Interviewer: What are the sequences?

Designer: The target, a RelE/StbE family mRNA interferase toxin from Chloroflexota, is: MRKTLSPGSSINFRGKGENSAVSYQVRLRRAAQKQLDGLAGRDYQAVATAISHLEHEPRPRRVRKLAESGLWRTRVGRYRVIYTINDDEHLIVVVRVAGRSGATYRKL

The starting antibody Fv is: VH: EVQLVQSGAEVKKPGESLKISCKASGYTFTSYYIGWVRQMPGKGLEWMGIIYPGSSGTRYSPSFQGQVTISADKSISTAYLQWSSLKASDTAMYYCARAIPDLIGLAYWGQGTLVTVSS VL: DIQMTQSPSSLSASVGDRVTITCQASQDDDAEYNWYQQKPGKAPKLLIYDETYLHTGVPSRFSGSGSGTDFTLTISSLQPEDIATYYCQQDKFGEYVTFGQGTKVEIK

Predicted complex (target, then binder):
Amino acid sequence: MRKTLSPGSSINFRGKGENSAVSYQVRLRRAAQKQLDGLAGRDYQAVATAISHLEHEPRPRRVRKLAESGLWRTRVGRYRVIYTINDDEHLIVVVRVAGRSGATYRKL
Amino acid sequence: EVQLVQSGAEVKKPGESLKISCKASGYTFTSYYIGWVRQMPGKGLEWMGIIYPGSSGTRYSPSFQGQVTISADKSISTAYLQWSSLKASDTAMYYCARAIPDLIGLAYWGQGTLVTVSS
Amino acid sequence: DIQMTQSPSSLSASVGDRVTITCQASQDDDAEYNWYQQKPGKAPKLLIYDETYLHTGVPSRFSGSGSGTDFTLTISSLQPEDIATYYCQQDKFGEYVTFGQGTKVEIK
């Protein structure tokens, strides 16, 4: 369960939820949740929808594996969703939601 | 049971090379990050870096970048910490630890490898 | 420049006392915070992760709290086996991991 300090999001992915037997649980690290919450309008909807879809398709078409870190990257418009996949735990952890040119994005 | 078993204590001289090991069991080795932590005698814990064995990708603390090499051999579920030229200041206890899946909390620790470097 | 400052550096208390150890981050960087116990001659042991969650097998007398830059580990009733050094850890996945300098707890 996430701390009571809410980032103001409409959807909070940091809490644990019940998953179906074939679905992955998706959780966000605090930095990723804050980045998502900072998006507005159509961008927020597109990114939140893509993150939710990872529950059913952890490796969307055109996903890229970032070889050095073992992270995965999927593109949603001008944003990148950076995440881990643990198939043993059926768990996805989103570590960043970053714009294409964001300096923080490149540190991963 | 998740277990991390480290290689035994080492007594070395300055300038010698050394590679210490951390053998993992009880889980899928390639699916979890392993970190290395230094503890100098009487001092606190220092994070050195991590490896993702599935890709062999590494990330180092700035203090240790270029000072050690972290690696893994997934065929034997073993992570390594390696020096090309030891210094007396490398005298310390070295721990490997596995992260939990959803946070980089270090839940499973090896017993430690004491490295003593003296003339 | 992110620094973790633990307070106090050491303390001495009686069995049954409530003990409070604090950690302060130099800035709020949207990281997660964990607590470890290290008994003399032993490897560290995870107590609390993500500020408030008890790791499996940790006695309920241990609790964590805090947000932003200020974090607290509390032992509600100190026991003889709690003699140890306690470390906080700031963890911003993909960027940095930093331990506090430690707090040594002794029995009077």

Interviewer: Where is the site?

Designer: It spans the target's basic R27, R29, R30, K34 and R96, hydrophobic L71, L91, V93 and V95, loops around E68 and D88, and the tail at K107 and L108. Numbering runs sequentially along each chain, without an antibody scheme. All structures and binding changes here are computed, and none is confirmed by measurement.

Interviewer: How does a candidate with heavy-chain Y33F and G57H and light-chain K92D fare?

Designer: It is predicted to be very damaging. Originally, heavy-chain Y33 and G57 hydrogen-bond to the backbone of target S69 and E68, while light-chain K92 sits near the like-charged target R96. Aspartate might relieve that repulsion, but no reliable pose emerges to show it.

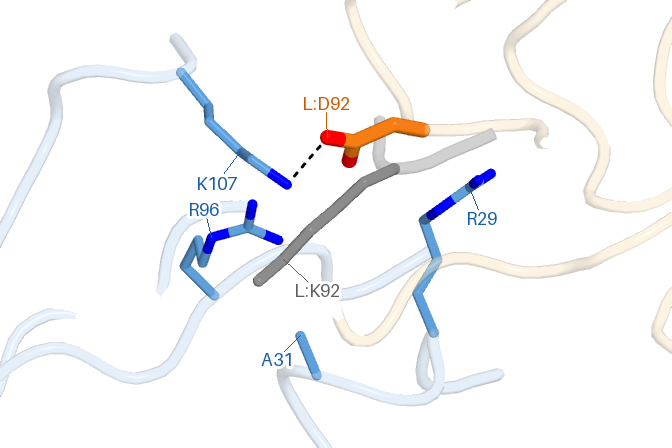
Light-chain K92D near target R29, A31, R96 and K107, with the old side chain gray, the new one orange and target residues blue. These views use one predicted model apiece and draw its polar contacts as dashes; only those that persist from model to model count as bonds in the text.

Interviewer: What about heavy-chain D102Y and I104Q with light-chain E32Q?

Designer: Predicted affinity is far lower. In a different pose, heavy-chain Y102 lies against target L71, T84 and V95, and Q104 hydrogen-bonds to target N86. That apparently cannot repay the salt bridges lost from heavy-chain D102 to target R27 and light-chain E32 to target R29.

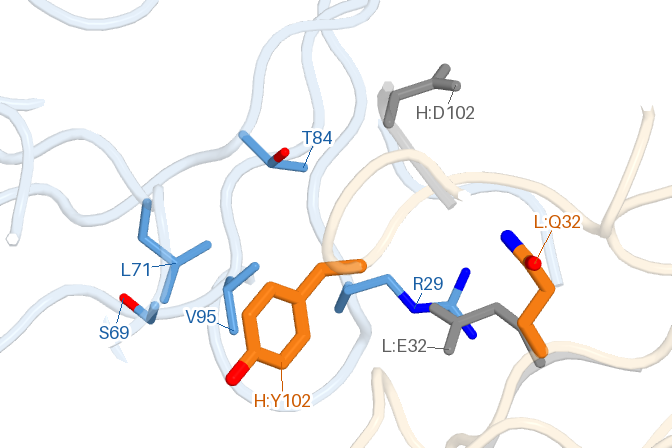
Heavy-chain D102Y and light-chain E32Q near target R29, L71, T84 and V95, with the old binder overlaid on the new pose.

Interviewer: And light-chain E32L, F93T and E95D?

Designer: A large predicted loss follows. Beforehand, light-chain E32 and E95 pair with target R29 and R96, and F93 covers target L71 and V95. Removing a charge and an aromatic ring could both hurt, but the new pose is too uncertain to say.

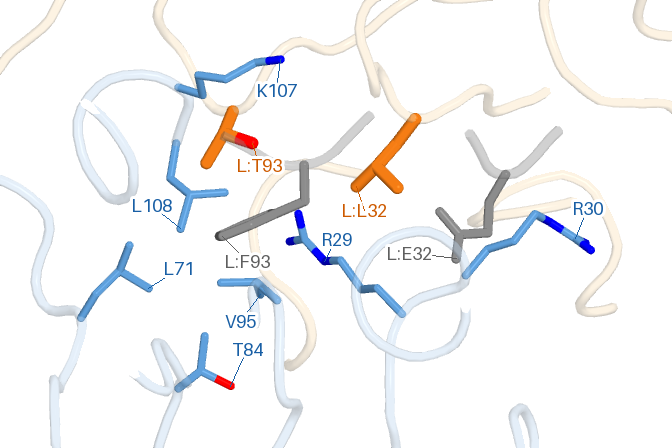
Light-chain F93T and E32L near target R29, R30, L71 and V95.

Interviewer: What happens with heavy-chain T28R and G57A plus light-chain E95D?

Designer: This is expected to be a weaker binder. Heavy-chain R28 turns a hydrogen bond with target D88 into a salt bridge, and light-chain D95 still reaches target R96. However, heavy-chain A57 merely rests on target E68 and S69. Hydrogen bonds from heavy-chain positions 55 and 57 to the E68 backbone disappear, as does light-chain F93's to R96, perhaps outweighing the new pairing.

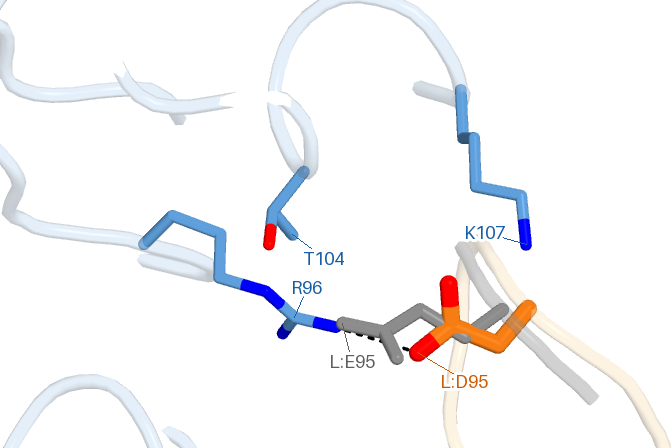
Light-chain E95D near target R96, T104 and K107.

Interviewer: How about heavy-chain P101F and D102G with light-chain E32S?

Designer: It scores below the running best, still the starting design. The pose shifts, with heavy-chain F101 contacting target L91 and V93 instead of E89, and G102 giving up the bridge to target R27. Light-chain S32 holds target R29 by a hydrogen bond in place of a salt bridge. No single edit can be blamed.

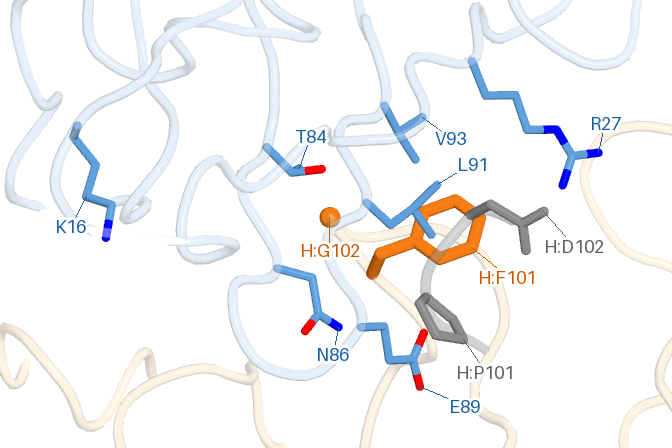
Heavy-chain P101F and D102G near target R27, E89, L91 and V93.

Interviewer: What of heavy-chain S31N and D102E with light-chain F93E?

Designer: Predicted affinity falls sharply. Heavy-chain E102 preserves the contacts with target R27 and L91, and position 31 contributes little either way. Light-chain E93 abandons target L71 and V95 for R29, so I suspect the lost hydrophobic cover.

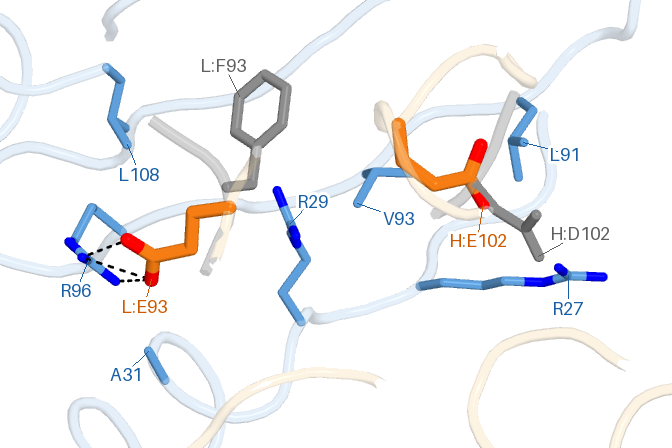
Light-chain F93E and heavy-chain D102E near target R27, R29, L91 and R96.

Interviewer: And heavy-chain G57N and I104V with light-chain E51R?

Designer: These are predicted to be severely damaging, and no dependable pose results. Heavy-chain G57 originally bonds to the target E68 backbone, while I104 only grazes target R29. Light-chain E51 pairs with target R30, so reversing its charge plausibly creates repulsion.

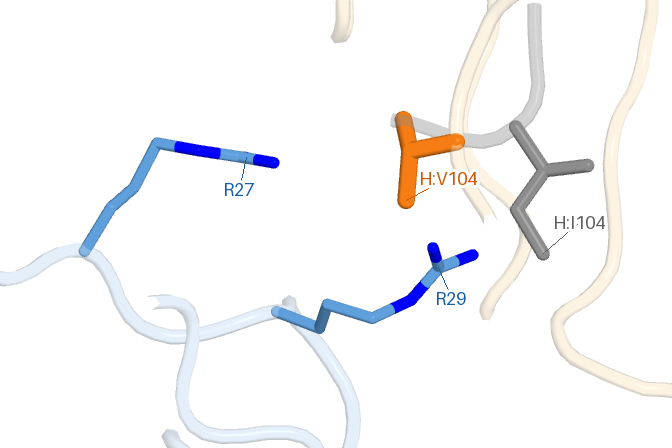
Heavy-chain I104V near target R27 and R29.

Interviewer: What do heavy-chain G57T, D102G and L103Y do?

Designer: They bring a predicted gain and become the running best. As the pose shifts, heavy-chain T57 hydrogen-bonds to the target E68 backbone and, with Y33, contacts target L108. Heavy-chain G102 trades the R27 bridge for a backbone hydrogen bond to target R29, which Y103 only brushes, unlike the leucine. Removing a side chain may let the loop settle differently, though D102G also appears in an earlier predicted loss.

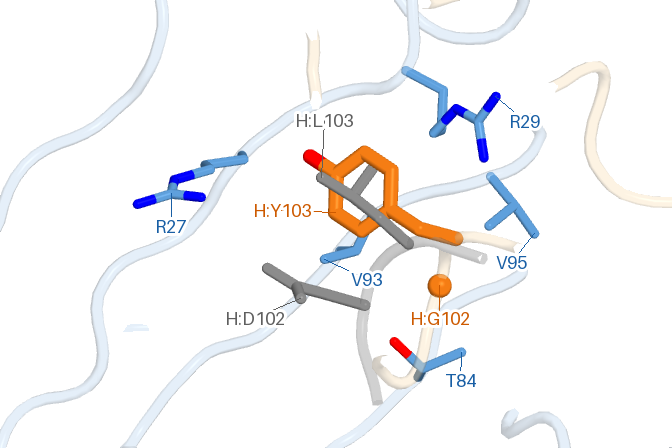
Heavy-chain D102G and L103Y near target R27, R29 and V93, with the old binder overlaid on the new pose.

Interviewer: From there, what about heavy-chain Y52W with light-chain E32V and F93Y?

Designer: That scores far below the running best, with no trustworthy pose. Heavy-chain Y52 normally fits against target E68 through G70 and L108, light-chain F93 against target L71 and V95, and light-chain E32 bridges target R29 and R30. Larger aromatics may crowd these surfaces, and valine cannot pair with arginine.

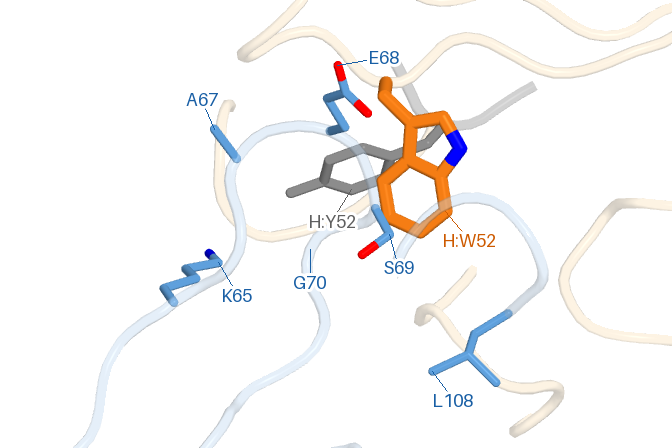
Heavy-chain Y52W near target E68, S69, G70 and L108.

Interviewer: And heavy-chain Y52F and G102N with light-chain Y53W?

Designer: This is expected to be a much weaker binder. The pose moves, and heavy-chain positions 33, 52 and 57 all lose target L108. Heavy-chain N102 contacts target T84 but drops the backbone bond to R29. Light-chain W53's closer contact with target R27 seems poor compensation.

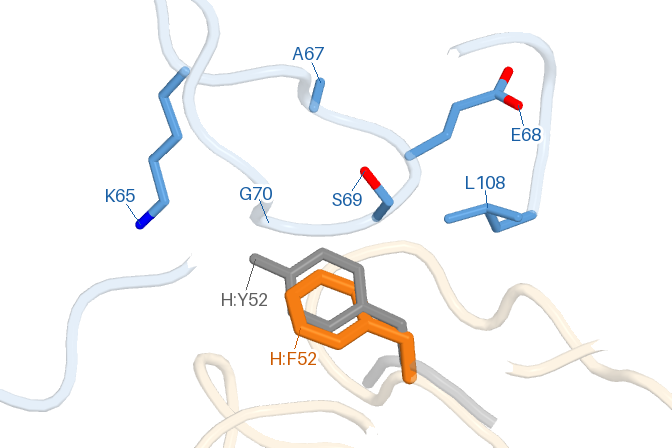
Heavy-chain Y52F near target E68, S69, G70 and L108.

Interviewer: How do heavy-chain Y103E and light-chain Y53L and F93P compare?

Designer: Their predicted affinity is much lower. Heavy-chain position 103 and light-chain position 53 remain marginal contacts. Light-chain P93 leaves target L71 and V95 for R29, and light-chain E32 loses its bridge to target R30. Again, the missing phenylalanine is a likely cause.

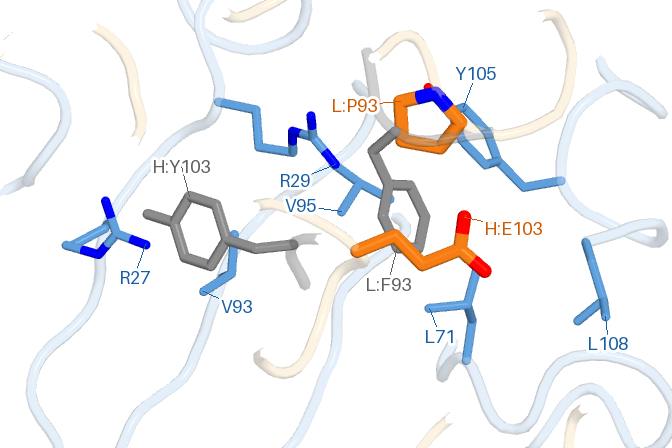
Light-chain F93P and heavy-chain Y103E near target R27, R29, L71 and V95.

Interviewer: What about heavy-chain Y103R with light-chain D91N and G94L?

Designer: They are predicted to be tolerated, leaving the running best unchanged. In a shifted pose, heavy-chain R103 contacts target V93 but approaches the like-charged R29. Light-chain N91 keeps the backbone bond to R29 without the salt bridge, while L94 fills space against target L108. Better packing may offset poorer charge pairing.

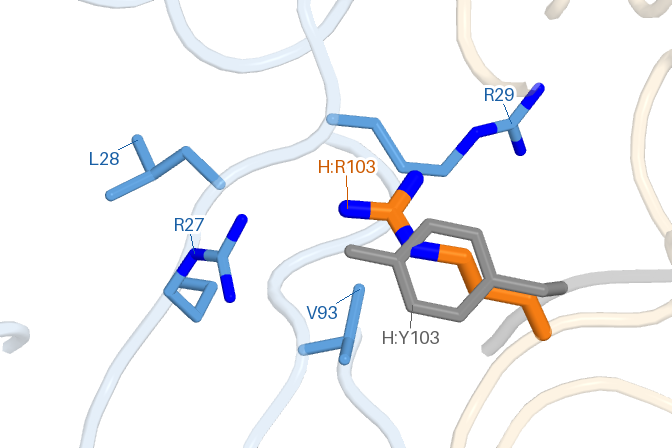
Heavy-chain Y103R near target R27, R29 and V93.

Interviewer: And heavy-chain Y32V with light-chain D30N and D91A?

Designer: Predicted affinity is about level, so nothing carries forward. Heavy-chain V32 loses hydrogen bonds to target N86 and D88, although heavy-chain T28 picks up D88. Light-chain N30 holds target K34 by a hydrogen bond instead of a salt bridge, and A91 releases target R29. The contacts do not fully explain the small cost.

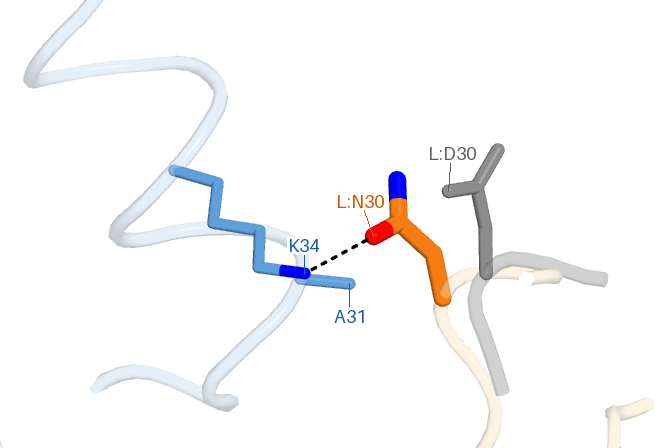
Light-chain D30N near target A31 and K34, with the old binder overlaid on the new pose.

Interviewer: What comes of heavy-chain T57G with light-chain E32S and G94P?

Designer: The combination is predicted to be advantageous and becomes the running best. Light-chain P94 settles against target L71 and L108, where glycine hardly reaches L108. Light-chain S32 replaces the bridges to target R29 and R30 with a hydrogen bond to R29. Heavy-chain G57 only skims target E68, but the shifted pose restores heavy-chain R59's bond to the target K107 backbone. Proline's hydrophobic fit may help, though it is not isolated.

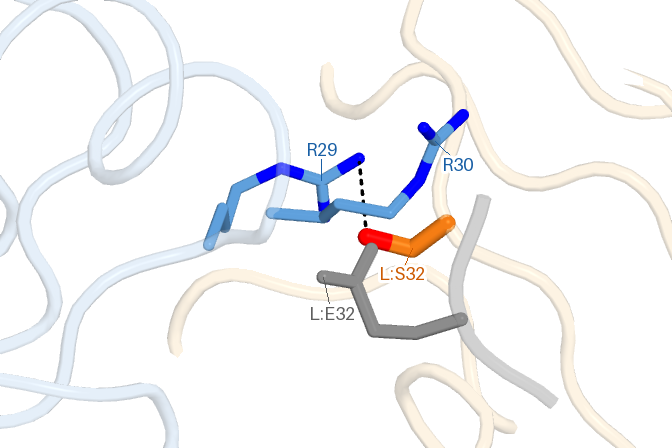
Light-chain E32S near target R29 and R30.

Interviewer: And light-chain Y33L, D50N and D91S?

Designer: The result is a predicted loss. Light-chain N50, previously peripheral, hydrogen-bonds to target R27 and R29, but S91 surrenders its hold on R29 and L33 loses a faint touch on target R30. Other D91 replacements occur in tolerated candidates, so the shifted pose, which breaks heavy-chain bonds to target E68 and E89, may matter more.

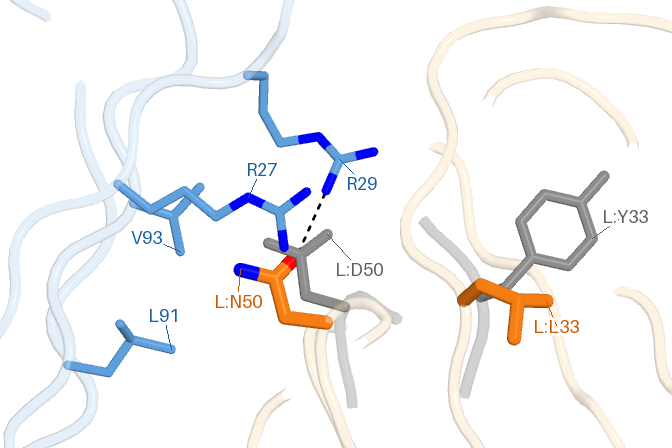
Light-chain D50N and Y33L near target R27 and R29, with the old binder overlaid on the new pose.

Interviewer: Which design is best overall?

Designer: It carries heavy-chain D102G and L103Y and light-chain E32S and G94P, with heavy-chain position 57 back at glycine. Its modelled interface is confident, and it is expected to be a much stronger binder than the start: VH: EVQLVQSGAEVKKPGESLKISCKASGYTFTSYYIGWVRQMPGKGLEWMGIIYPGSSGTRYSPSFQGQVTISADKSISTAYLQWSSLKASDTAMYYCARAIPGYIGLAYWGQGTLVTVSS VL: DIQMTQSPSSLSASVGDRVTITCQASQDDDASYNWYQQKPGKAPKLLIYDETYLHTGVPSRFSGSGSGTDFTLTISSLQPEDIATYYCQQDKFPEYVTFGQGTKVEIK

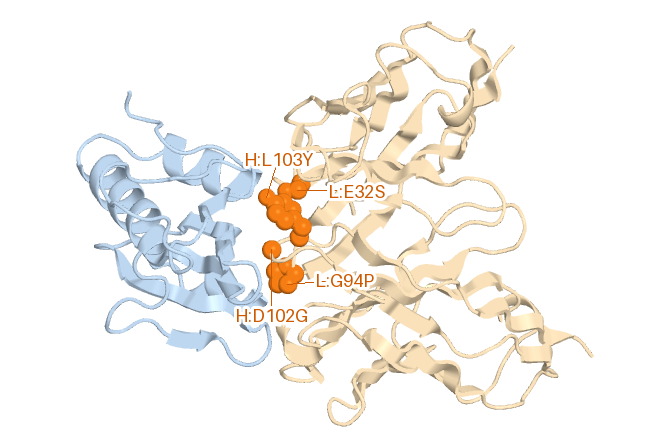
The final complex, with the target pale blue, the binder pale orange and side chains differing from the start as orange spheres.

Interviewer: What does this target want from a binder?

Designer: The predictions favor hydrophobic cover for target L71, V95 and L108, supplied by light-chain F93 and P94, and an aromatic heavy-chain Y52 against target S69 and G70. Every candidate replacing F93 or Y52 shows a large predicted loss, though always alongside other edits.

They also favor acidic partners for target R29, R30, K34 and R96, here light-chain D28, D30, E51, D91 and E95, although some salt bridges are dispensable. Small residues suit heavy-chain position 102 and light-chain position 32 in this background, each hydrogen-bonding to R29. Heavy-chain T28, Y32 and R98 provide polar partners for target N86, D88 and E89.

The things to avoid appear to be uncovering the hydrophobic patch, reversing the charge facing R30, and loosening the heavy-chain hydrogen bonds to the backbone of target E68 and S69.